# Side-chain replacements in a nanobody against a Euplotes CRAL-TRIO protein

The target was a CRAL-TRIO domain-containing protein from Euplotes harpa, possibly just one domain of it. The site was a largely helical surface combining hydrophobic side chains with several arginines.

Target sequence: MANKTYDAITEHKAFVSTNLPPNISGLEKYHDSGIFYICNRDHCFRPVLVLDLGKLLKSEIEEEEILRYTIFIIEWLINNAMVPGKIENWFVIVDCANLGFTKIPRAKMRRVINTMRNVYRGRLYRVGMINMTMMLRIVLSTVHAFIDQFTAKKMFTYGSNYQEFLKTHIDAGKLEEKFGGTYPTITEEFFLPHLD

Starting nanobody: QVQLQESGGGLVQAGGSLRLSCAASGQISGVVHMGWFRQAPGKEREFVALINRRRGITYYADSVQGRFTISRDNAETTVYLQMNSLKPEDTAVYYCAALSLLDPKDLEPEWYWGQGTQVTVSS

Backbone model:
């Protein structure tokens, strides 16, 4: 484990230095897309990240572009919104609405998933995958046994009956109305971190 | 690659029965689930039934629960859909589907589809 941690840190530094600048120049057209954004904190002050898979599927964003955008947001979180020793991981909401019955945007997500597993190990507290059809849950279950057990224990899947799960983790005043809370649903300025 | 061949569609009176068959061939060792979807004119393709090839666990859409039964042969290469108590609303093209995980390390299952077979239920 110590050697894998060292290798992951070295790989991350090399990736950042060769692939993405500290800012996301050239990606400004995706700032208000609503594909991936920060919305407040959970009960333990962990940042809450929202990934809208339907918007990702419909978008023109390419695999490398979404990877660069994701790394920018994640690095911003680590440097500006997290406290070493106190707040070191995040809660993720993955909204699976509007995906149709079978489609996960695999081509766009492969490198993001690998980067999160290899470079940002230990940063995920939990992921709630919501609005999943029975079909998408069957698809996920097909691969679940092949996901490492540490990550698999952090994955929770729900159809339409997900709101109590989210409210167990996130105060209603910090959870967007579209997910059953009382925080105004974000519809613009997604690039600005909504952290209160 | 997985090839799927459906058979058994046709015209039937409301209240009647039909049995669909689907044979899989090709690289079927990675096929985890097999079953049926259907598509009525002007509507999106919808889930009907699936069976896990090796474990035999079955899944049904609410609209067909209790009327349709999915099963498989002993070789686990052919699946059957027994459709009882058919209604005009069941009229659709029925597509055999297979969900395959070609490389478990990639964690990217893929769907394969047959050409479809027409089921028409007259009132």
């Amino acid at each position: 484990m110590a050697n894998k941690t060292y290798d992951a840190i070295t790989e991350h530094k090399a990736f950042v230095s060769t692939n993405l600048p500290p800012n996301i120049s050239g990606l400004e057209k995706y700032h208000d897309s609503g594909i991936f954004y920060i919305c407040n904190r959970d009960h333990c002050f962990r940042p809450v990240l929202v990934l809208d898979l339907g918007k990702l599927l419909k978008s023109e964003i390419e695999e490398e572009e979404i990877l660069r955008y994701t790394i920018f947001i994640i690095e911003w979180l680590i440097n500006n919104a997290m406290v070493p020793g106190k707040i070191e991981n995040w809660f993720v909401i993955v909204d699976c609405a509007n995906l149709g019955f079978t489609k996960i945007p695999r081509a766009k997500m492969r490198r993001v998933i690998n980067t999160m597993r290899n470079v940002y190990r230990g940063r995920l507290y939990r992921v709630g995958m919501i609005n999943m059809t029975m079909m998408l849950r069957i698809v996920l279950s097909t691969v679940h046994a092949f996901i490492d057990q540490f990550t698999a224990k952090k994955m929770f899947t729900y159809g339409s009956n997900y709101q109590e799960f989210l409210k167990t983790h996130i105060d209603a005043g910090k959870l967007e109305e579209k997910f059953g809370g009382t925080y105004p649903t974000i519809t613009e300025e997604f690039f600005l971190p909504h952290l209160d | 690659q997985v090839q799927l061949q459906e058979s058994g569609g046709g015209l039937v009176q409301a209240g009647g029965s039909l049995r669909l068959s689907c044979a899989a061939s090709g690289q079927i060792s990675g096929v985890v689930h097999m079953g049926w979807f259907r598509q009525a004119p002007g509507k999106e393709r919808e889930f009907v039934a699936l069976i896990n090839r090796r474990r035999g666990i079955t899944y049904y859409a609410d609209s067909v629960q209790g009327r349709f039964t999915i099963s498989r042969d002993n070789a686990e290469t052919t699946v059957y859909l027994q459709m009882n108590s058919l209604k005009p609303e069941d009229t659709a093209v029925y597509y055999c589907a297979a969900l395959s995980l070609l490389d478990p390390k990639d964690l990217e299952p893929e769907w394969y589809w047959g050409q479809g077979t027409q089921v028409t239920v007259s009132s």

All structures and outcomes here were computed, and none was checked by experiment. Numbering runs sequentially along each chain, not by an antibody scheme. Each mutant was built on and compared with the best design so far, called the current lead.

## Proline 104 to tryptophan

The nanobody's Pro104, in CDR3, rested against target Phe146. Tryptophan here was expected to reduce affinity. No reliable binding pose emerged, perhaps because the loop could not easily accommodate so large a ring.

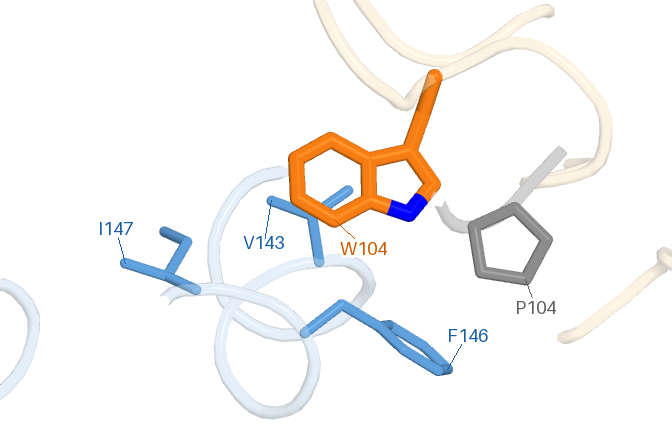
Proline 104 to tryptophan, overlaid on the earlier pose near target Val143, Phe146 and Ile147, with the old side chain gray, the new one orange and target residues blue. These views use one predicted model apiece and draw its polar contacts as dashes; the text goes by what most predictions agree on, which may be fewer bonds.

## Glutamate 110 to asparagine

Glu110 of CDR3 only grazed target Arg106. The replacement was expected to reduce affinity, and the complex could not be modelled confidently. Negative charge near that arginine may have mattered despite the slight contact.

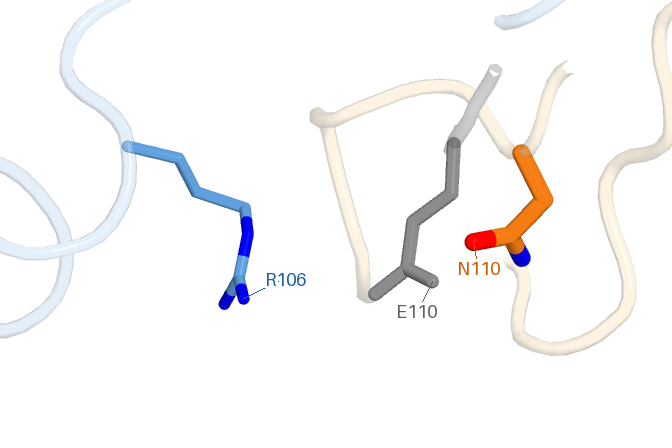
Glutamate 110 to asparagine, beside target Arg106.

## Leucine 107 to tyrosine

CDR3's Leu107 lay against target Val143 and Phe146. With tyrosine, expected affinity was essentially unchanged, so the starting design stayed. The ring kept those contacts and hydrogen-bonded to the Phe146 backbone, but the nanobody's His33 lost its hydrogen bond to target Thr142, possibly cancelling the gain.

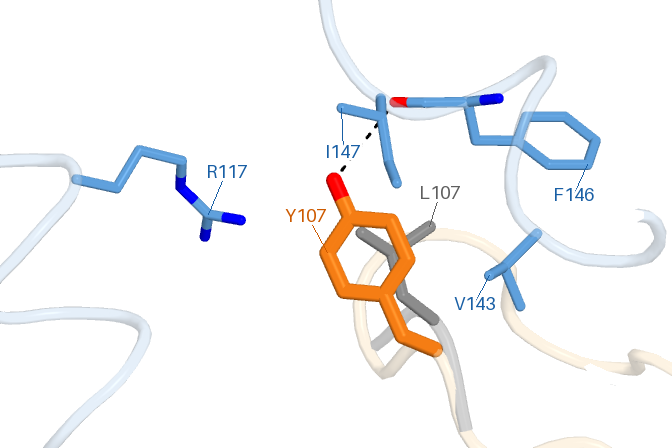
Leucine 107 to tyrosine, with target Arg117, Val143, Phe146 and Ile147.

## Leucine 107 to tyrosine, proline 109 to valine

The same tyrosine was paired with a replacement of CDR3's Pro109, which touched target Val143 and made a backbone hydrogen bond to target Arg106. The pair was expected to enhance affinity and became the current lead.

Tyr107 now reached target Ile147, hydrogen-bonded to Arg117 and took over the backbone bond to Arg106, while Val109 met target Thr142. Since tyrosine alone had been neutral, removing the proline probably let the loop seat it better. Valine was never tried alone.

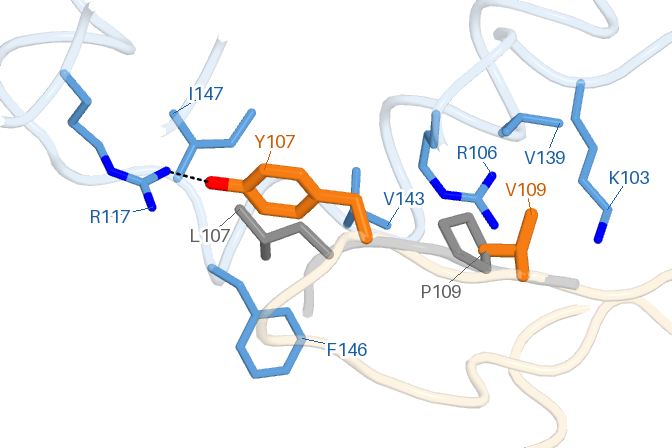
Leucine 107 to tyrosine and proline 109 to valine, near target Arg106, Arg117, Val143, Phe146 and Ile147.

## Leucine 99 to tyrosine

Leu99, early in CDR3, sat on target Val139 and Thr142. Tyrosine was expected to reduce affinity sharply. No dependable pose was found, suggesting too little room for a large polar ring.

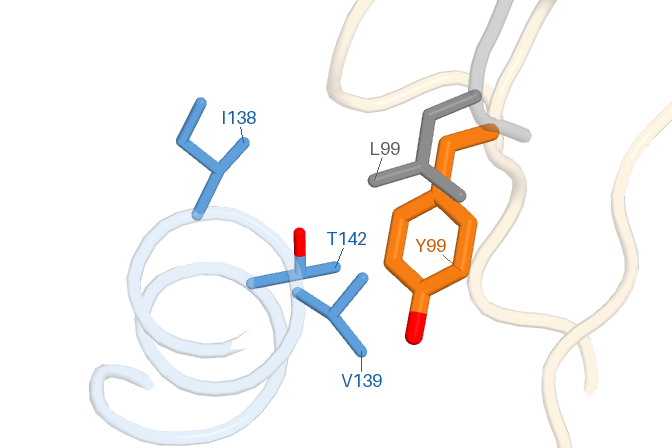
Leucine 99 to tyrosine, by target Ile138, Val139 and Thr142.

## Leucine 99 to glutamate

Here the same leucine, covering target Val139 and Thr142, gave way to an acid. This too was expected to reduce affinity greatly, and the pose was again uncertain. Burying a charge on a mostly nonpolar patch was a likely cost.

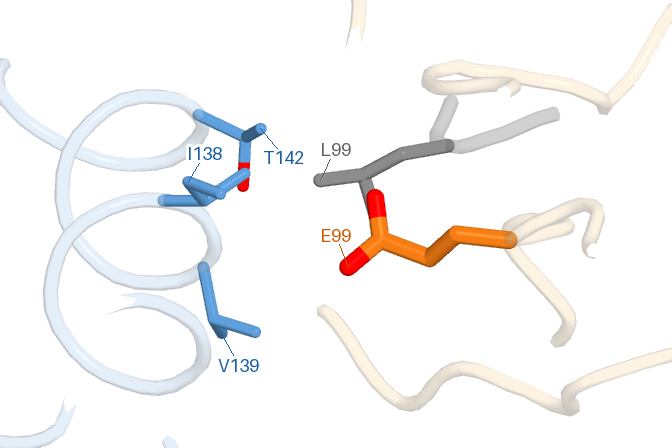
Leucine 99 to glutamate, by target Ile138, Val139 and Thr142.

## Aspartate 106 to tyrosine

The nanobody's Asp106, in CDR3, leaned on target Arg110. Tyrosine was expected to enhance affinity and was carried forward.

The ring spread across target Arg110, Ile113 and Asn114, probably covering helix surface that aspartate could not reach. Its neighbours engaged too: Leu102 touched target Arg106, Asp103 formed a salt bridge with target Arg110, and the Lys105 backbone hydrogen-bonded to target Arg117. Tyr107 slipped off target Phe146.

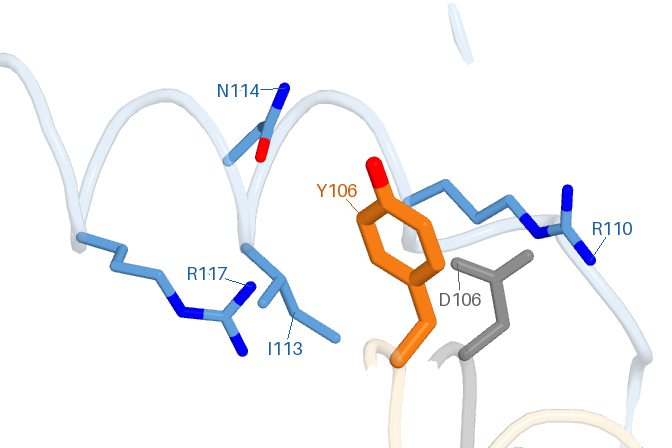
Aspartate 106 to tyrosine, with target Arg110, Ile113, Asn114 and Arg117.

## Tyrosine 59 to histidine, leucine 101 to isoleucine, aspartate 103 to glycine

CDR2's Tyr59 touched target Ile138. In CDR3, Leu101 contacted target Thr142 and Phe146, and Asp103 paired with target Arg110. Together, the replacements were expected to reduce affinity substantially.

His59 kept Ile138 and added target Met134, but Ile101 lost Phe146 and Gly103 made no stable contact. The missing salt bridge and a floppier loop were plausible causes, though no replacement was isolated.

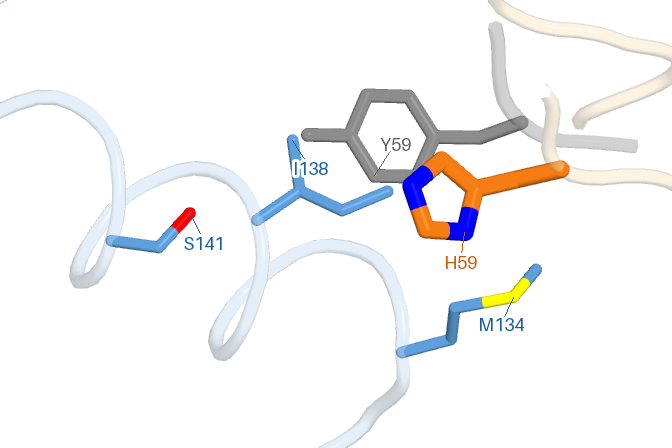
Tyrosine 59 to histidine, near target Met134, Ile138 and Ser141.

## Histidine 33 to arginine, proline 104 to glutamate, tyrosine 107 to arginine

CDR1's His33 touched target Ile138 and hydrogen-bonded to Thr142. Pro104 met target Phe146, and Tyr107 lay on target Ile113, Val143 and Ile147. This mutant was expected to reduce affinity severely and gave no trustworthy pose. All three replacements put charges against hydrophobic surface, so any of them could have contributed.

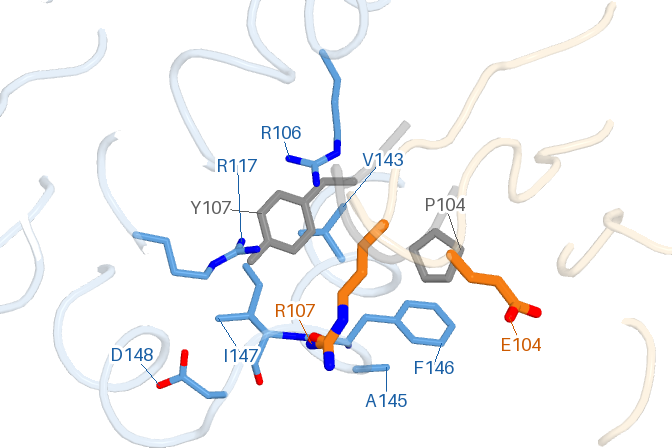
Tyrosine 107 to arginine and proline 104 to glutamate, near target Arg117, Val143, Phe146 and Ile147.

## Proline 104 to tryptophan, glutamate 108 to leucine

Pro104 bordered target Phe146, while CDR3's Glu108 touched target Arg106 and Ala107 and formed a salt bridge with Arg110. The combination was expected to reduce affinity.

Trp104 still reached Phe146, but Leu108 retained only Arg106. Losing the salt bridge probably hurt, although this tryptophan had also been unfavorable alone.

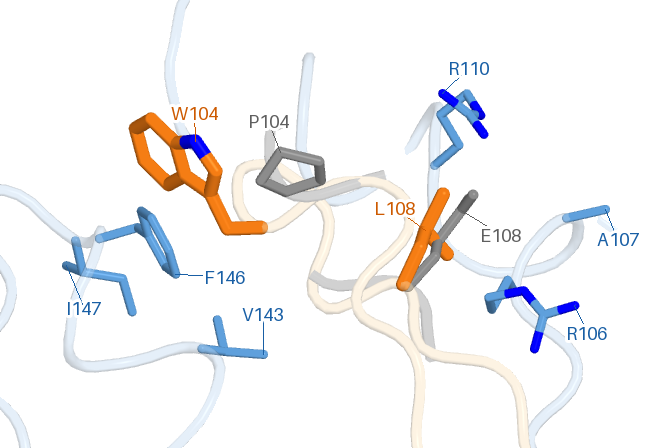
Glutamate 108 to leucine and proline 104 to tryptophan, with target Arg106, Ala107, Arg110 and Phe146.

## Tyrosine 59 to tryptophan, tyrosine 107 to phenylalanine

The nanobody's Tyr59 covered target Ile138, and its Tyr107 covered target Ile113, Val143 and Ile147. Expected affinity barely moved, and the current lead stood.

Trp59 kept Ile138, though the nanobody's His33 lost it. Phe107 extended to target Leu140 and Met155, suggesting that the ring mattered more than the hydroxyl here, unless the two replacements offset each other.

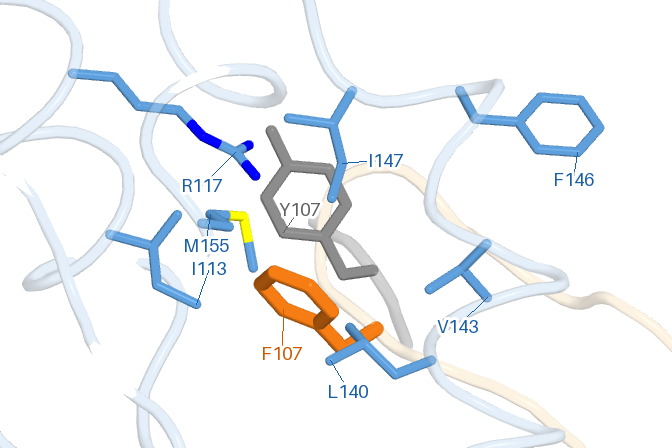
Tyrosine 107 to phenylalanine, among target Ile113, Leu140, Val143, Ile147 and Met155.

## Proline 104 to lysine

Pro104, still against target Phe146, was replaced by itself. Lysine was expected to enhance affinity and joined the current lead.

Lys104 kept the Phe146 contact, while the nanobody's Val109 regained target Thr142 and His33 stopped packing against it. These small changes did not clearly explain the gain. A slender, flexible chain may have suited the spot better than proline or tryptophan.

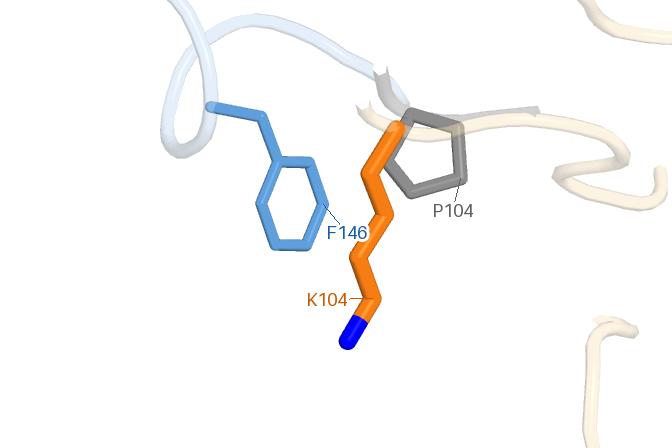
Proline 104 to lysine, beside target Phe146.

## Leucine 99 to valine, tyrosine 106 to leucine, tyrosine 107 to lysine

Leu99 sat on target Val139 and Thr142, and the nanobody's Tyr106 on target Arg110, Ile113 and Asn114. Tyr107 spanned target Ile113, Val143, Phe146 and Ile147 and hydrogen-bonded to Arg117. Replacing all three was expected to reduce affinity markedly.

The pose shifted. Val99 lost Val139, Leu106 kept none of the ring's packing, and Lys107 brought positive charge close to Arg117. Framework contacts with target Phe101 and Met135 were lost too. Repulsion and poorer packing probably combined.

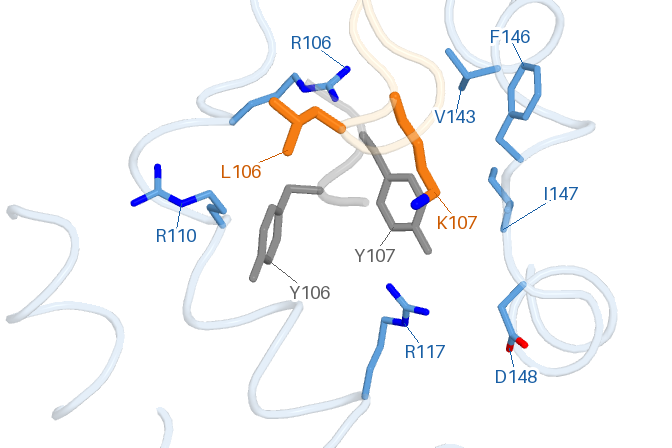
Tyrosine 107 to lysine and tyrosine 106 to leucine, near target Arg106, Arg110, Arg117 and Phe146.

## Leucine 101 to phenylalanine

The nanobody's Leu101 touched target Phe146. A ring here was expected to reduce affinity. It added contacts with target Thr142 and Val143, but CDR3's Trp111 no longer packed against target Phe101 and Thr102. Extra bulk may have disturbed the loop's fit elsewhere.

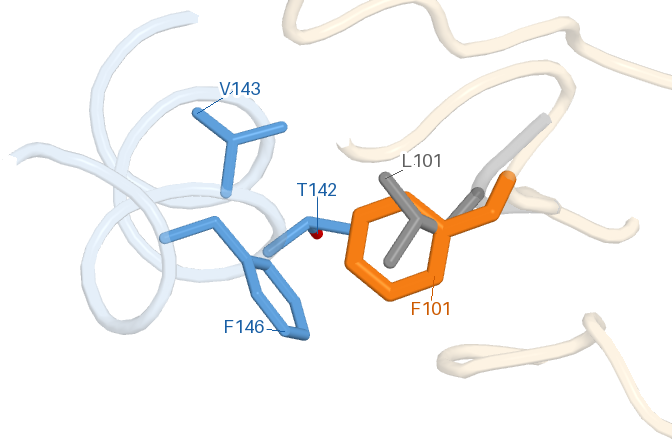
Leucine 101 to phenylalanine, with target Thr142, Val143 and Phe146.

## Tyrosine 59 to phenylalanine, aspartate 103 to phenylalanine, tyrosine 106 to asparagine

In the nanobody, Tyr59 met target Ile138, Asp103 paired with target Arg110, and Tyr106 covered target Arg110, Ile113 and Asn114. The mutant was expected to reduce affinity heavily and could not be placed reliably. Removing both an acid and a ring from around Arg110 seemed likelier to blame than the conservative replacement at 59, but their effects were not separated.

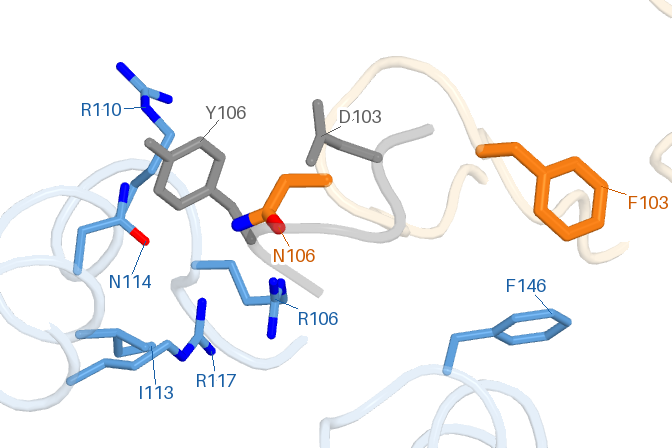
Tyrosine 106 to asparagine and aspartate 103 to phenylalanine, near target Arg110, Ile113 and Asn114.

## Valine 32 to leucine, leucine 50 to asparagine

CDR1's Val32 touched target Thr142, and CDR2's Leu50 lay across target Met135 and Ile138. These replacements were expected to reduce affinity by a wide margin.

Leu32 kept its contact, but Asn50 and framework Phe47 both lost Met135, and the nanobody's Asp103 lost its salt bridge. A polar amide on this greasy patch was the likelier cause, though it was not tried alone.

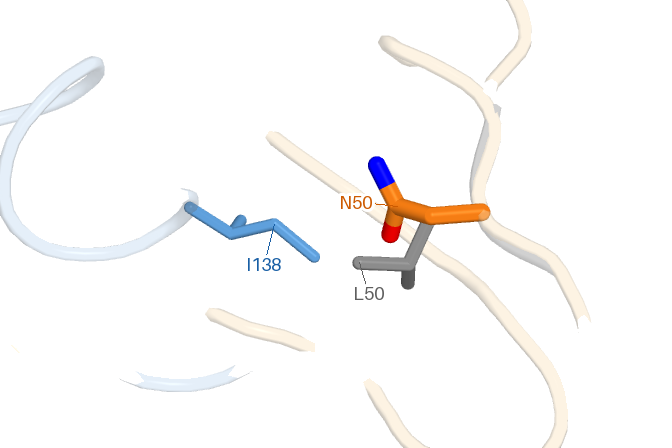
Leucine 50 to asparagine beside target Ile138, with the earlier nanobody overlaid on the new pose.

## Serine 29 to glycine, histidine 33 to phenylalanine, leucine 101 to valine

In CDR1, Ser29 made no lasting contact, while His33 touched target Ile138 and hydrogen-bonded to Thr142. CDR3's Leu101 met target Phe146. The trio was expected to enhance affinity and became the current lead.

Gly29 stayed clear of the target, Phe33 kept Ile138 without the hydrogen bond, and Val101 touched both Thr142 and Phe146. Better nonpolar fit was a reasonable explanation, but no single replacement could be credited.

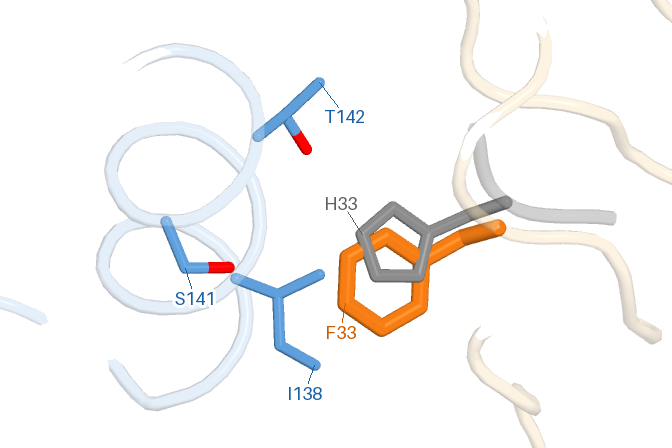
Histidine 33 to phenylalanine, near target Ile138, Ser141 and Thr142.

## Lysine 105 to arginine, tyrosine 106 to aspartate

The backbone of CDR3's Lys105 hydrogen-bonded to target Arg117. Neighbouring Tyr106 covered target Arg110, Ile113 and Asn114, also hydrogen-bonding to the asparagine. The pair was expected to reduce affinity strongly.

Arg105 hardly reached Arg117. Asp106 formed a salt bridge with Arg110, but gave up Ile113 and Asn114, and the nanobody's Asp103 lost its own bridge. As the earlier tyrosine replacement suggested, broad coverage probably outweighed charge pairing here, although Arg105 may have contributed.

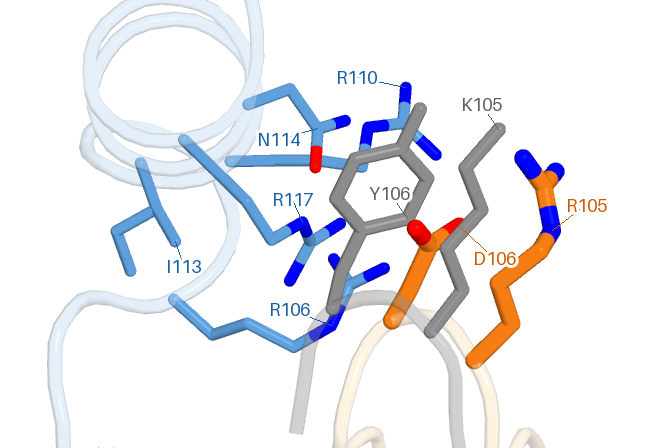
Tyrosine 106 to aspartate and lysine 105 to arginine, with target Arg110, Ile113, Asn114 and Arg117.

## The resulting design and what the predictions favored

The best design came from the mutant that introduced Gly29, Phe33 and Val101, and it retained Lys104, Tyr106, Tyr107 and Val109. It had a confidently modelled interface and was expected to enhance affinity greatly over the start.

Final nanobody: QVQLQESGGGLVQAGGSLRLSCAASGQIGGVVFMGWFRQAPGKEREFVALINRRRGITYYADSVQGRFTISRDNAETTVYLQMNSLKPEDTAVYYCAALSVLDKKYYEVEWYWGQGTQVTVSS

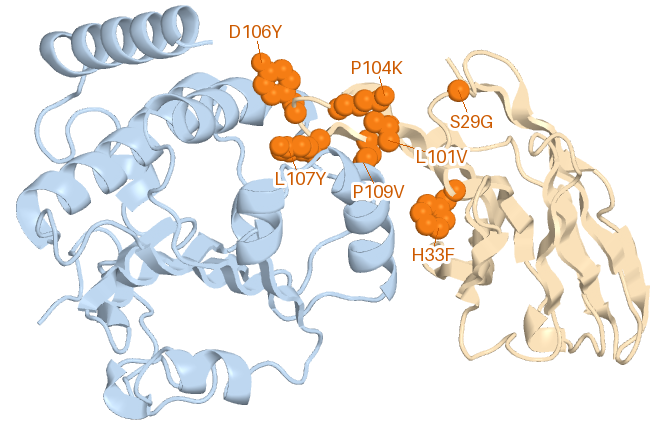
The whole final complex, with the target pale blue, the nanobody pale orange and side chains differing from the start as orange spheres.

Over target Met135, Ile138, Val139 and Thr142, the predictions favored nonpolar side chains: leucine at nanobody positions 50 and 99 and a ring at 33. Phe37, Phe47, Trp111 and Trp113 of the nanobody extended this cover toward target Phe101 and Met134. Beside target Phe146, they favored modest bulk at 101 and lysine at 104.

Aromatic rings suited nanobody positions 106 and 107, the first lying over target Arg110, Ile113 and Asn114, the second over Val143, Phe146 and Ile147, helped by valine in place of proline at 109. Acids at 103 and 108 paired with target Arg110, and one at 110 paired with target Arg106.

The predictions argued against large rings at 99, 101 and 104 and against acid at 99 or loss of the acid at 110. Mostly on the evidence of combined replacements, they also disfavored polar residues at 50, positive charge at 107, and giving up the ring at 106 or the acids at 103 and 108.